Recognition of Cas2 by a helical minibinder

The target, the CRISPR-associated endoribonuclease Cas2 from Bacillota, posed a problem of mixed chemistry. At the binding site, nonpolar side chains lay among polar and charged groups on strands and neighbouring loops. A partner had to cover the former while compensating the latter for any water it displaced.

Target sequence: MYIILTYDVHRKRVAKVLKTCRKYLVHVQKSVFEGHITPAKLSSLQRELAKIIESQTDSVQIYQLESPKYTRKIQIGIVESNEFIL

Starting binder, 84 residues: MSEKELLKLDRKEAIIVGDAYLNEAFKAYQKVKNKKLKRSIKYAIYSVVYILAKIHRGRLTEENRKSYVKAISRLRKLIKKAKQ

Predicted complex (target, then binder):
Amino acid sequence: MYIILTYDVHRKRVAKVLKTCRKYLVHVQKSVFEGHITPAKLSSLQRELAKIIESQTDSVQIYQLESPKYTRKIQIGIVESNEFIL
Amino acid sequence: MSEKELLKLDRKEAIIVGDAYLNEAFKAYQKVKNKKLKRSIKYAIYSVVYILAKIHRGRLTEENRKSYVKAISRLRKLIKKAKQ
């Protein structure tokens, strides 16, 4: 599957988040990453990020491009909307 | 949605509208064959996801609002061009 990942995290955690994302994805600009990833590796990435980020202050958004018809959104940290609405 | 309307959105509305435009942009990106337009759409998508991450984390500041309106307006124009 193809994903686009973006984050906005506290400066004390940003280096670790960036290093973690680079293990799975291509850094395209600023805090934006993209690439093809397996479901198993996406789950691993999510678990690693969950250990690093502070859920009440940090924001990670993962846009899963499942099919031509719809996109799924995964949120880590601050959560605002339904993950099935895009 | 016009720039006037985009300027009036609160934080939650801006996120919902931004996500809706991203969904349309990805559909357009997958269908477009013109390499220049396809690349332009992708860079516009990056700009929108970037500003949405800031809006998710914090407040909708005057600076973030300006960036948001600019990014969404650019994406909207490219989506429209892709449908021609």

All structures and outcomes here were predicted, and none came from measurement. Each mutant was made from the template, the best design so far, and its edits were kept only if it improved on that design. Edited positions always belong to the binder.

1. S47N and Y50E altered helix 3, where Ser47 had grazed target Gln29 and Tyr50 had rested on target Lys30. The predicted grip on Cas2 tightened, and this mutant became the template. Both new side chains hydrogen-bonded to target Gln29, while Glu50 also bonded to the backbone of target Ser31 and lay against Val32. Satisfying this polar patch probably explained the pair's advantage.

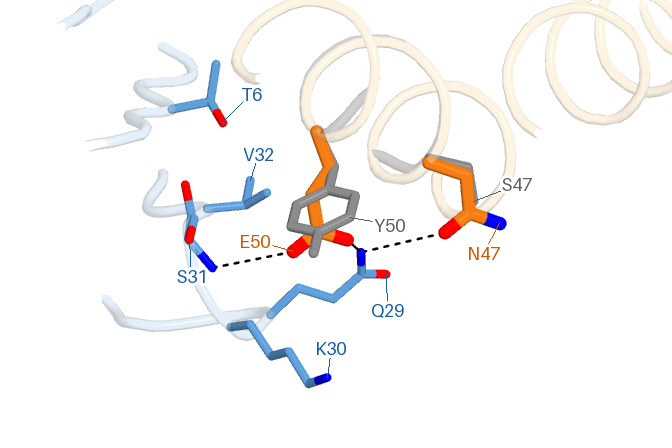
Y50E and S47N near target Gln29, Lys30, Ser31 and Val32, with old side chains gray, new ones orange and target residues blue. The close-ups each come from a single predicted structure, whose polar contacts are dashed; a bond that most other predictions lack is treated as absent in the text.

2. I15K, N23K and E63K introduced three lysines. Ile15 had brushed target Lys73, Asn23 had bonded to target Thr71 and touched Leu86, and Glu63 had lacked a steady partner. Predicted binding weakened relative to the template. Lys15 paired with target Glu80, Lys23 lay on target Phe84, and Lys63 remained free. The lost hydrogen bond, together with lost packing by binder Ala53, may have outweighed the new salt bridge.

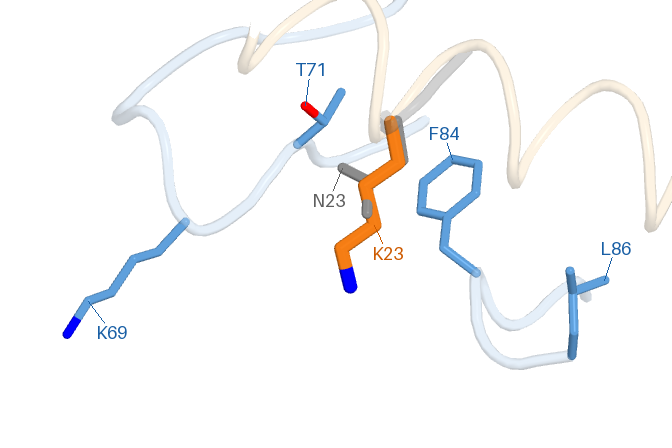
N23K near target Lys69, Thr71, Phe84 and Leu86.

3. N23K, K27E and Q30F changed helix 2. Asn23 had bonded to target Thr71, while Lys27 had skimmed target Pro68 and Lys69, and Gln30 target Leu65. Computed affinity improved, making this the new template. Lys23 bonded to the backbone of target Lys69 and Leu86, Glu27 lay against that lysine, and Phe30 covered target Leu65 and Pro68. Greater nonpolar burial and better charge matching plausibly acted together.

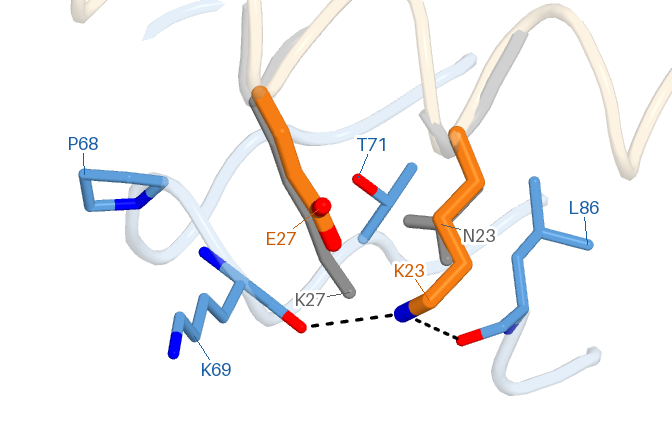
N23K and K27E near target Pro68, Lys69, Thr71 and Leu86.

4. D19E and H56Y enlarged two side chains. Asp19 had bonded to target Tyr63 and Lys73, and His56 to target Lys73 and Gln75. The mutant was predicted to underperform the template. Glu19 preserved the aspartate's contacts, whereas Tyr56 reached target Glu80 but lost the bond to Gln75. Binder Lys23 also lost its contacts, suggesting that the added bulk shifted the fit.

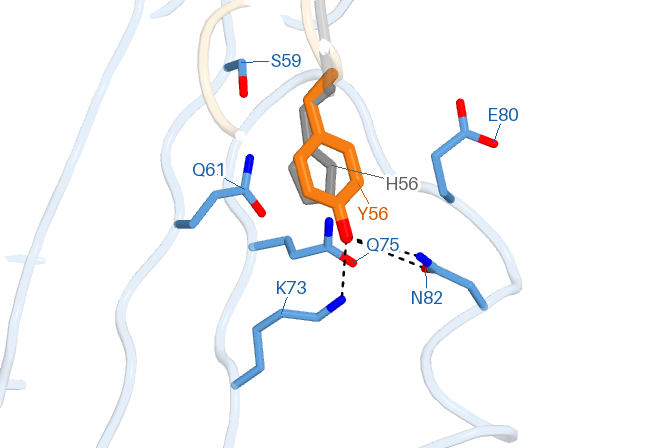
H56Y near target Gln61, Lys73, Gln75 and Glu80.

5. K42L and H56Y replaced a lysine paired with target Glu34 and the histidine bonded to target Lys73 and Gln75. The prediction was that binding went down. Tyr56 kept both hydrogen bonds, but Leu42 only grazed target Tyr2 and Ile4. Such slender contact probably could not repay the missing salt bridge.

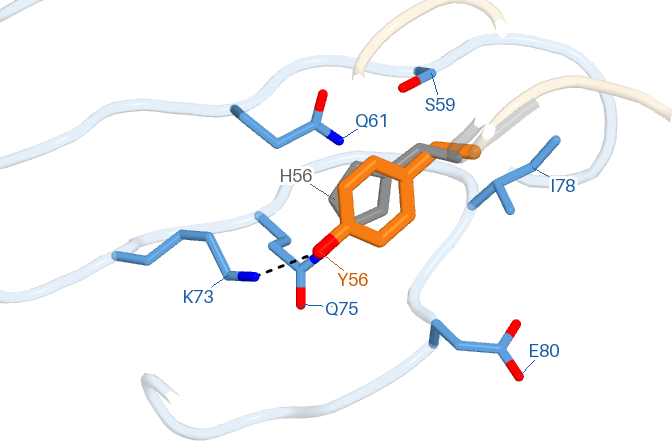
H56Y among target Gln61, Lys73, Gln75, Ile78 and Glu80.

6. E27Q, K42H and Y46M came together. Glu27 had touched target Lys69, Lys42 and Tyr46 had both bonded to target Glu34, and the tyrosine had also covered target Val28 and Val32. Calculations indicated that the edits strongly disfavored complex formation. Gln27 drew back, His42 offered target Glu34 a hydrogen bond in place of a salt bridge, and Met46 made only nonpolar contacts. That carboxylate was probably left poorly compensated.

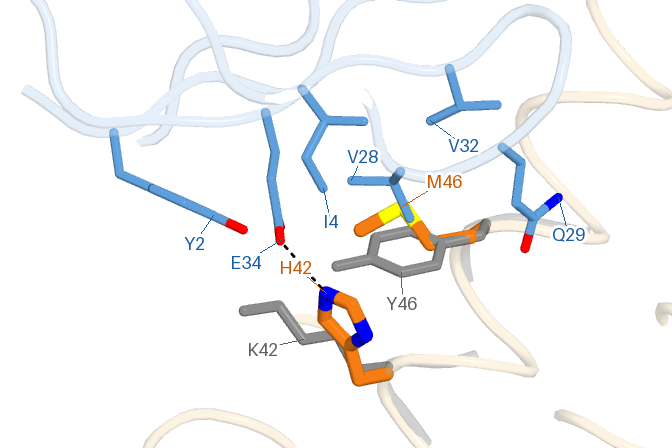
Y46M and K42H near target Ile4, Val28, Val32 and Glu34.

7. D19E, F26I and E27K lay along helix 2. Asp19 had paired with target Lys73, Phe26 had spanned target Ile4, Tyr63, Leu65 and Thr71, and Glu27 had met target Lys69. The modelled grip loosened greatly. Glu19 kept the salt bridge, but Ile26 reached only target Leu65, and Lys27 moved to target Pro68. An underfilled nonpolar patch was a likely cause, perhaps compounded by the charge reversal.

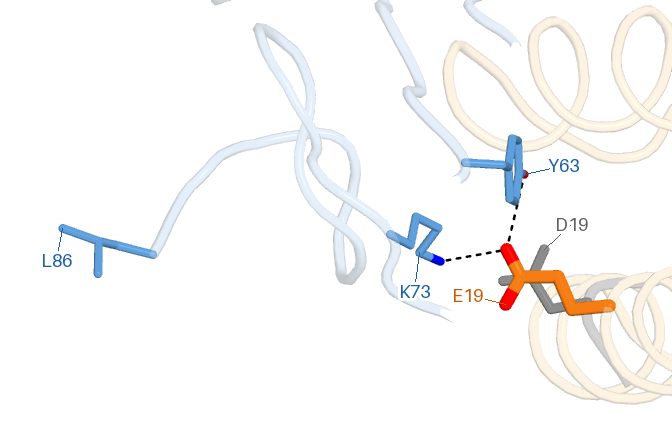
D19E near target Tyr63, Lys73 and Leu86.

8. E50T, H56S and R59N shortened three side chains. Glu50 had bonded to target Gln29 and Ser31, His56 to target Lys73 and Gln75, and Arg59 to target Asp8. Computed binding fell far below the template's. Thr50 and Ser56 scarcely reached Cas2, and Asn59 found no steady partner. Polarity without sufficient length was apparently of little use.

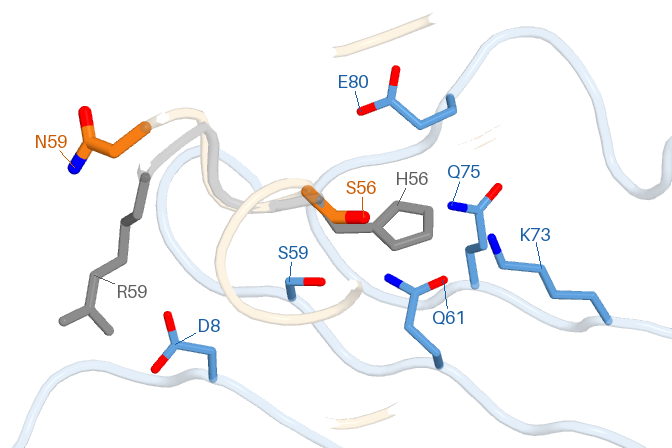
H56S and R59N near target Asp8, Gln61, Lys73 and Gln75.

9. E27D and R57L replaced the glutamate beside target Lys69 and an arginine that had engaged target Asp8 and the Thr57 backbone. Predicted affinity was reduced. Asp27 merely brushed target Pro68, while Leu57 settled against target Asp8, Asp58 and their neighbours without polar bonds. Covering acidic groups with hydrocarbon was probably costly, although the shortening at position 27 may have contributed.

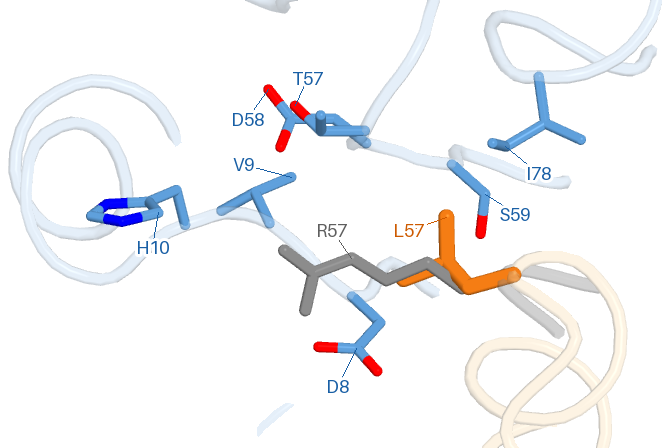
R57L near target Asp8, Thr57, Asp58 and Ile78.

10. E27T, Y46F and N47Y were combined. Glu27 had leaned on target Lys69, while Tyr46 and Asn47 had hydrogen-bonded to target Glu34 and Gln29, respectively. This binder was expected to hold less well than the template. Thr27 bonded to the backbone of target Pro68, but Phe46 packed without a hydroxyl to donate, and Tyr47 hardly met target Gln29. Binder Glu50 also released target Ser31, so a depleted polar network seemed responsible.

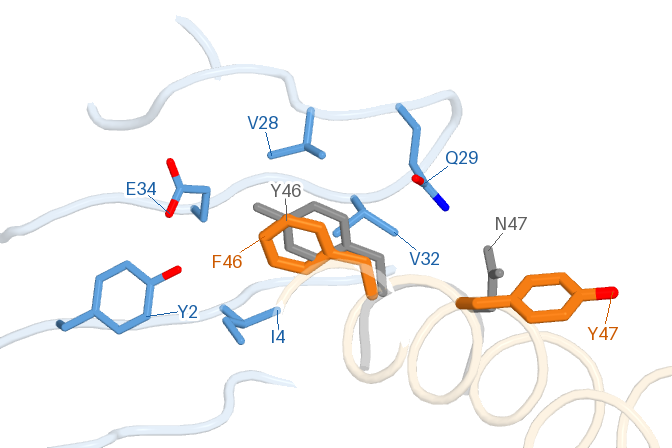
Y46F and N47Y near target Val28, Gln29, Val32 and Glu34.

11. E27D and F30Y were conservative edits of residues that had rested on the target, Glu27 on Lys69 and Phe30 on Leu65 and Pro68. The calculations put binding sharply down. Asp27 slipped off target Lys69, and Tyr30 retained only target Pro68. A hydroxyl may have suited this nonpolar spot poorly, but the contacts did not explain so large a loss.

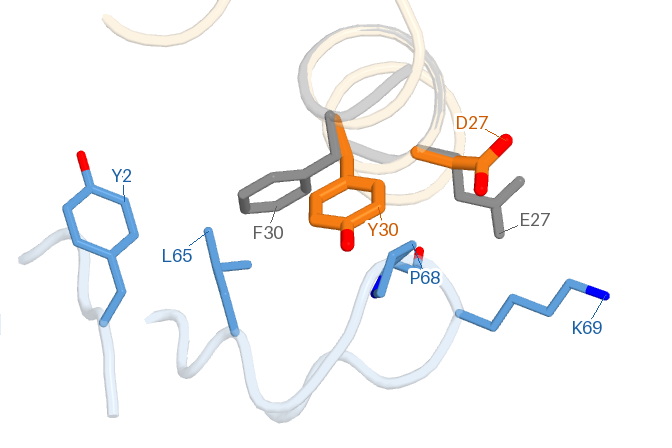
F30Y and E27D near target Leu65, Pro68 and Lys69.

12. Y46F, N47Q and V49H altered the middle of helix 3. Tyr46 had bonded to target Glu34 and Asn47 to target Gln29, while Val49 had nestled among target Thr6, Val32 and Tyr63. In the calculations, complex formation became far less favorable. Gln47 kept its hydrogen bond, Phe46 could form none, and His49 met target Ile4, Thr6 and Tyr63. Several helix 2 contacts vanished, possibly because the larger, polar imidazole disturbed the packing.

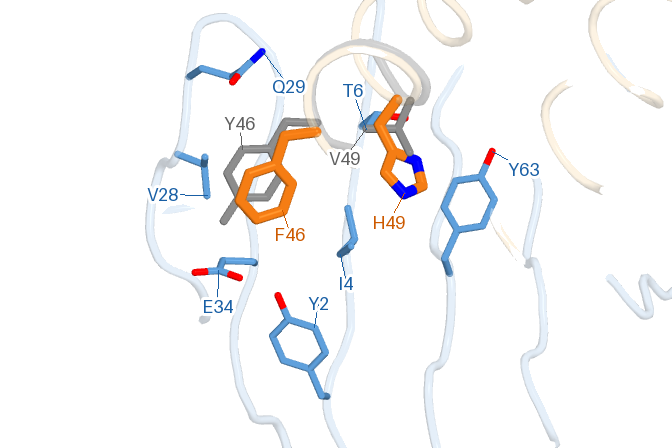
Y46F and V49H near target Ile4, Thr6, Glu34 and Tyr63.

13. Y46R and R57Y exchanged residue types between the tyrosine lying across target Val28, Gln29, Val32 and Glu34 and the arginine paired with target Asp8. Modelled affinity was greatly reduced. Arg46 formed a salt bridge with target Glu34 but packed only against Val28, and Tyr57 abandoned target Asp8. The new ion pair apparently could not replace both the old one and the aromatic packing.

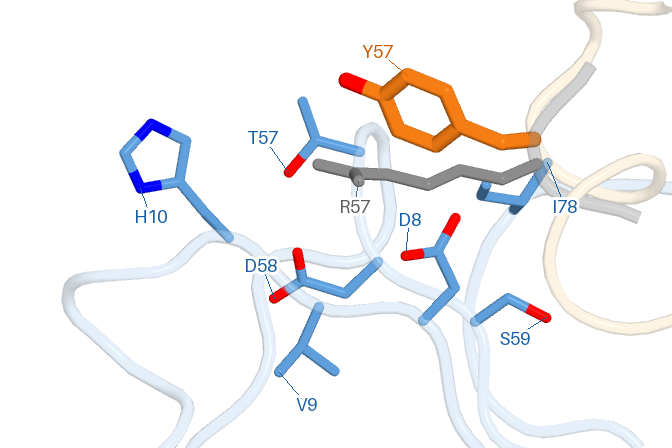
R57Y near target Asp8, Val9, Thr57 and Ile78.

14. F30M, E50H and H56L involved both contact helices. Phe30 had covered target Leu65 and Pro68, Glu50 had bonded to target Gln29 and Ser31, and His56 to target Lys73 and Gln75. The mutant trailed the template by a wide predicted margin. Met30 maintained the packing, but His50 only rested on target Lys30, and Leu56 on target Gln61, Ile78 and Glu80. Losing hydrogen bonds at two patches was the likeliest explanation.

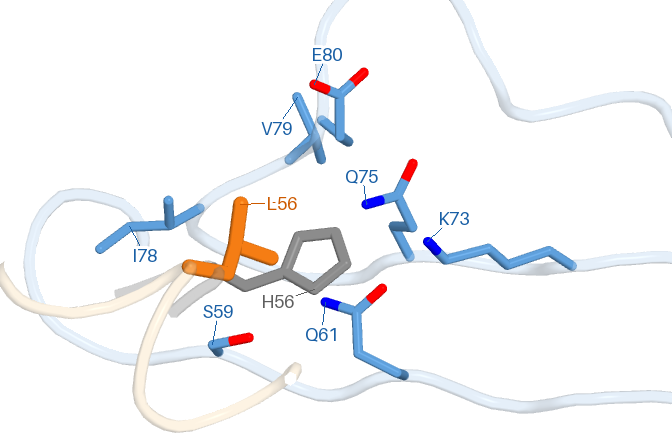
H56L near target Gln61, Lys73, Gln75, Ile78 and Glu80.

15. D19E, N47D and H56Y changed three hydrogen-bonding residues: Asp19 at target Tyr63, Asn47 at target Gln29, and His56 at target Lys73 and Gln75. The forecast was for lower binding. All three replacements kept those bonds, so their own contacts explained little. The cost may have been indirect, since binder Lys23 lost its bonds to the target backbone and binder Glu50 lost one to target Ser31.

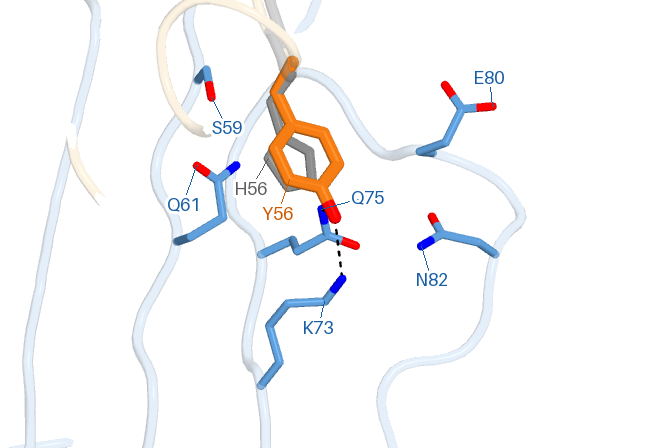
H56Y beside target Gln61, Lys73, Gln75, Glu80 and Asn82.

16. F30M, I55V and H56Y replaced the ring on target Leu65 and Pro68, an isoleucine with no lasting target contact, and the histidine at target Lys73 and Gln75. Calculations indicated that the edits disfavored association. Met30 kept the ring's partners and Val55 stayed uninvolved, but Tyr56 lost the bond to target Gln75, and binder Asp19 its bond to target Tyr63. Every mutant carrying Tyr56 had fared worse, suggesting a poorer fit, though that edit was never tested alone.

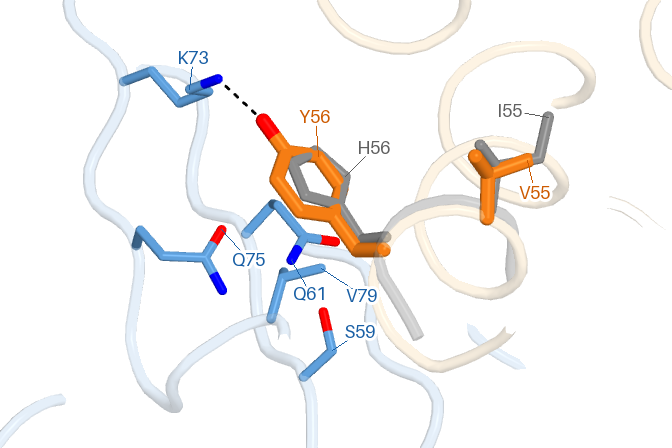
H56Y and I55V, with target Ser59, Gln61, Lys73 and Gln75.

The best design was mutant 3, which carried N23K, K27E, Q30F, S47N and Y50E. It was predicted to bind far better than the starting binder, and its interface was modelled with confidence.

Final sequence: MSEKELLKLDRKEAIIVGDAYLKEAFEAYFKVKNKKLKRSIKYAIYNVVEILAKIHRGRLTEENRKSYVKAISRLRKLIKKAKQ

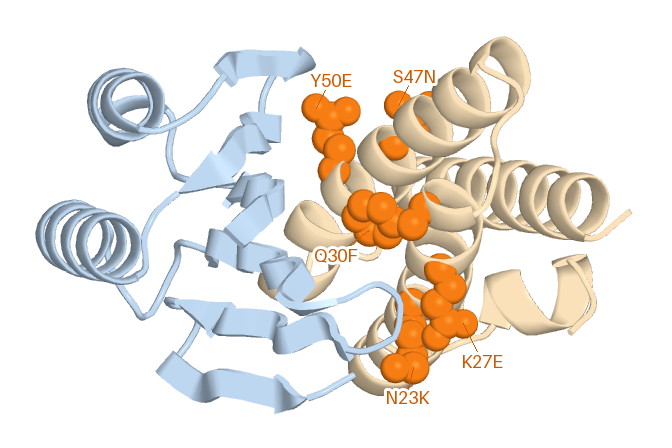
The final complex, with Cas2 pale blue, the binder pale orange and side chains that differ from the start as orange spheres.

The predictions favored a nonpolar centre bordered by closely fitted polar groups, although grouped edits left each position's share uncertain. On helix 2, they favored phenylalanines at 26 and 30 around target Leu65, Asp19 at target Tyr63 and Lys73, and Lys23 with Glu27 beside target Lys69. On helix 3, they favored a compact Val49, Lys42 and Tyr46 at target Glu34, Asn47 and Glu50 at the target's Gln29–Ser31 patch, and His56 at target Lys73 and Gln75. Binder Arg57 and Arg59 supplied countercharge for target Asp8. The predictions disfavored shortening polar side chains out of reach, depriving target carboxylates of partners, shrinking position 26 and enlarging positions 49 or 56. Even conservative edits that kept their local contacts could accompany weaker predicted binding.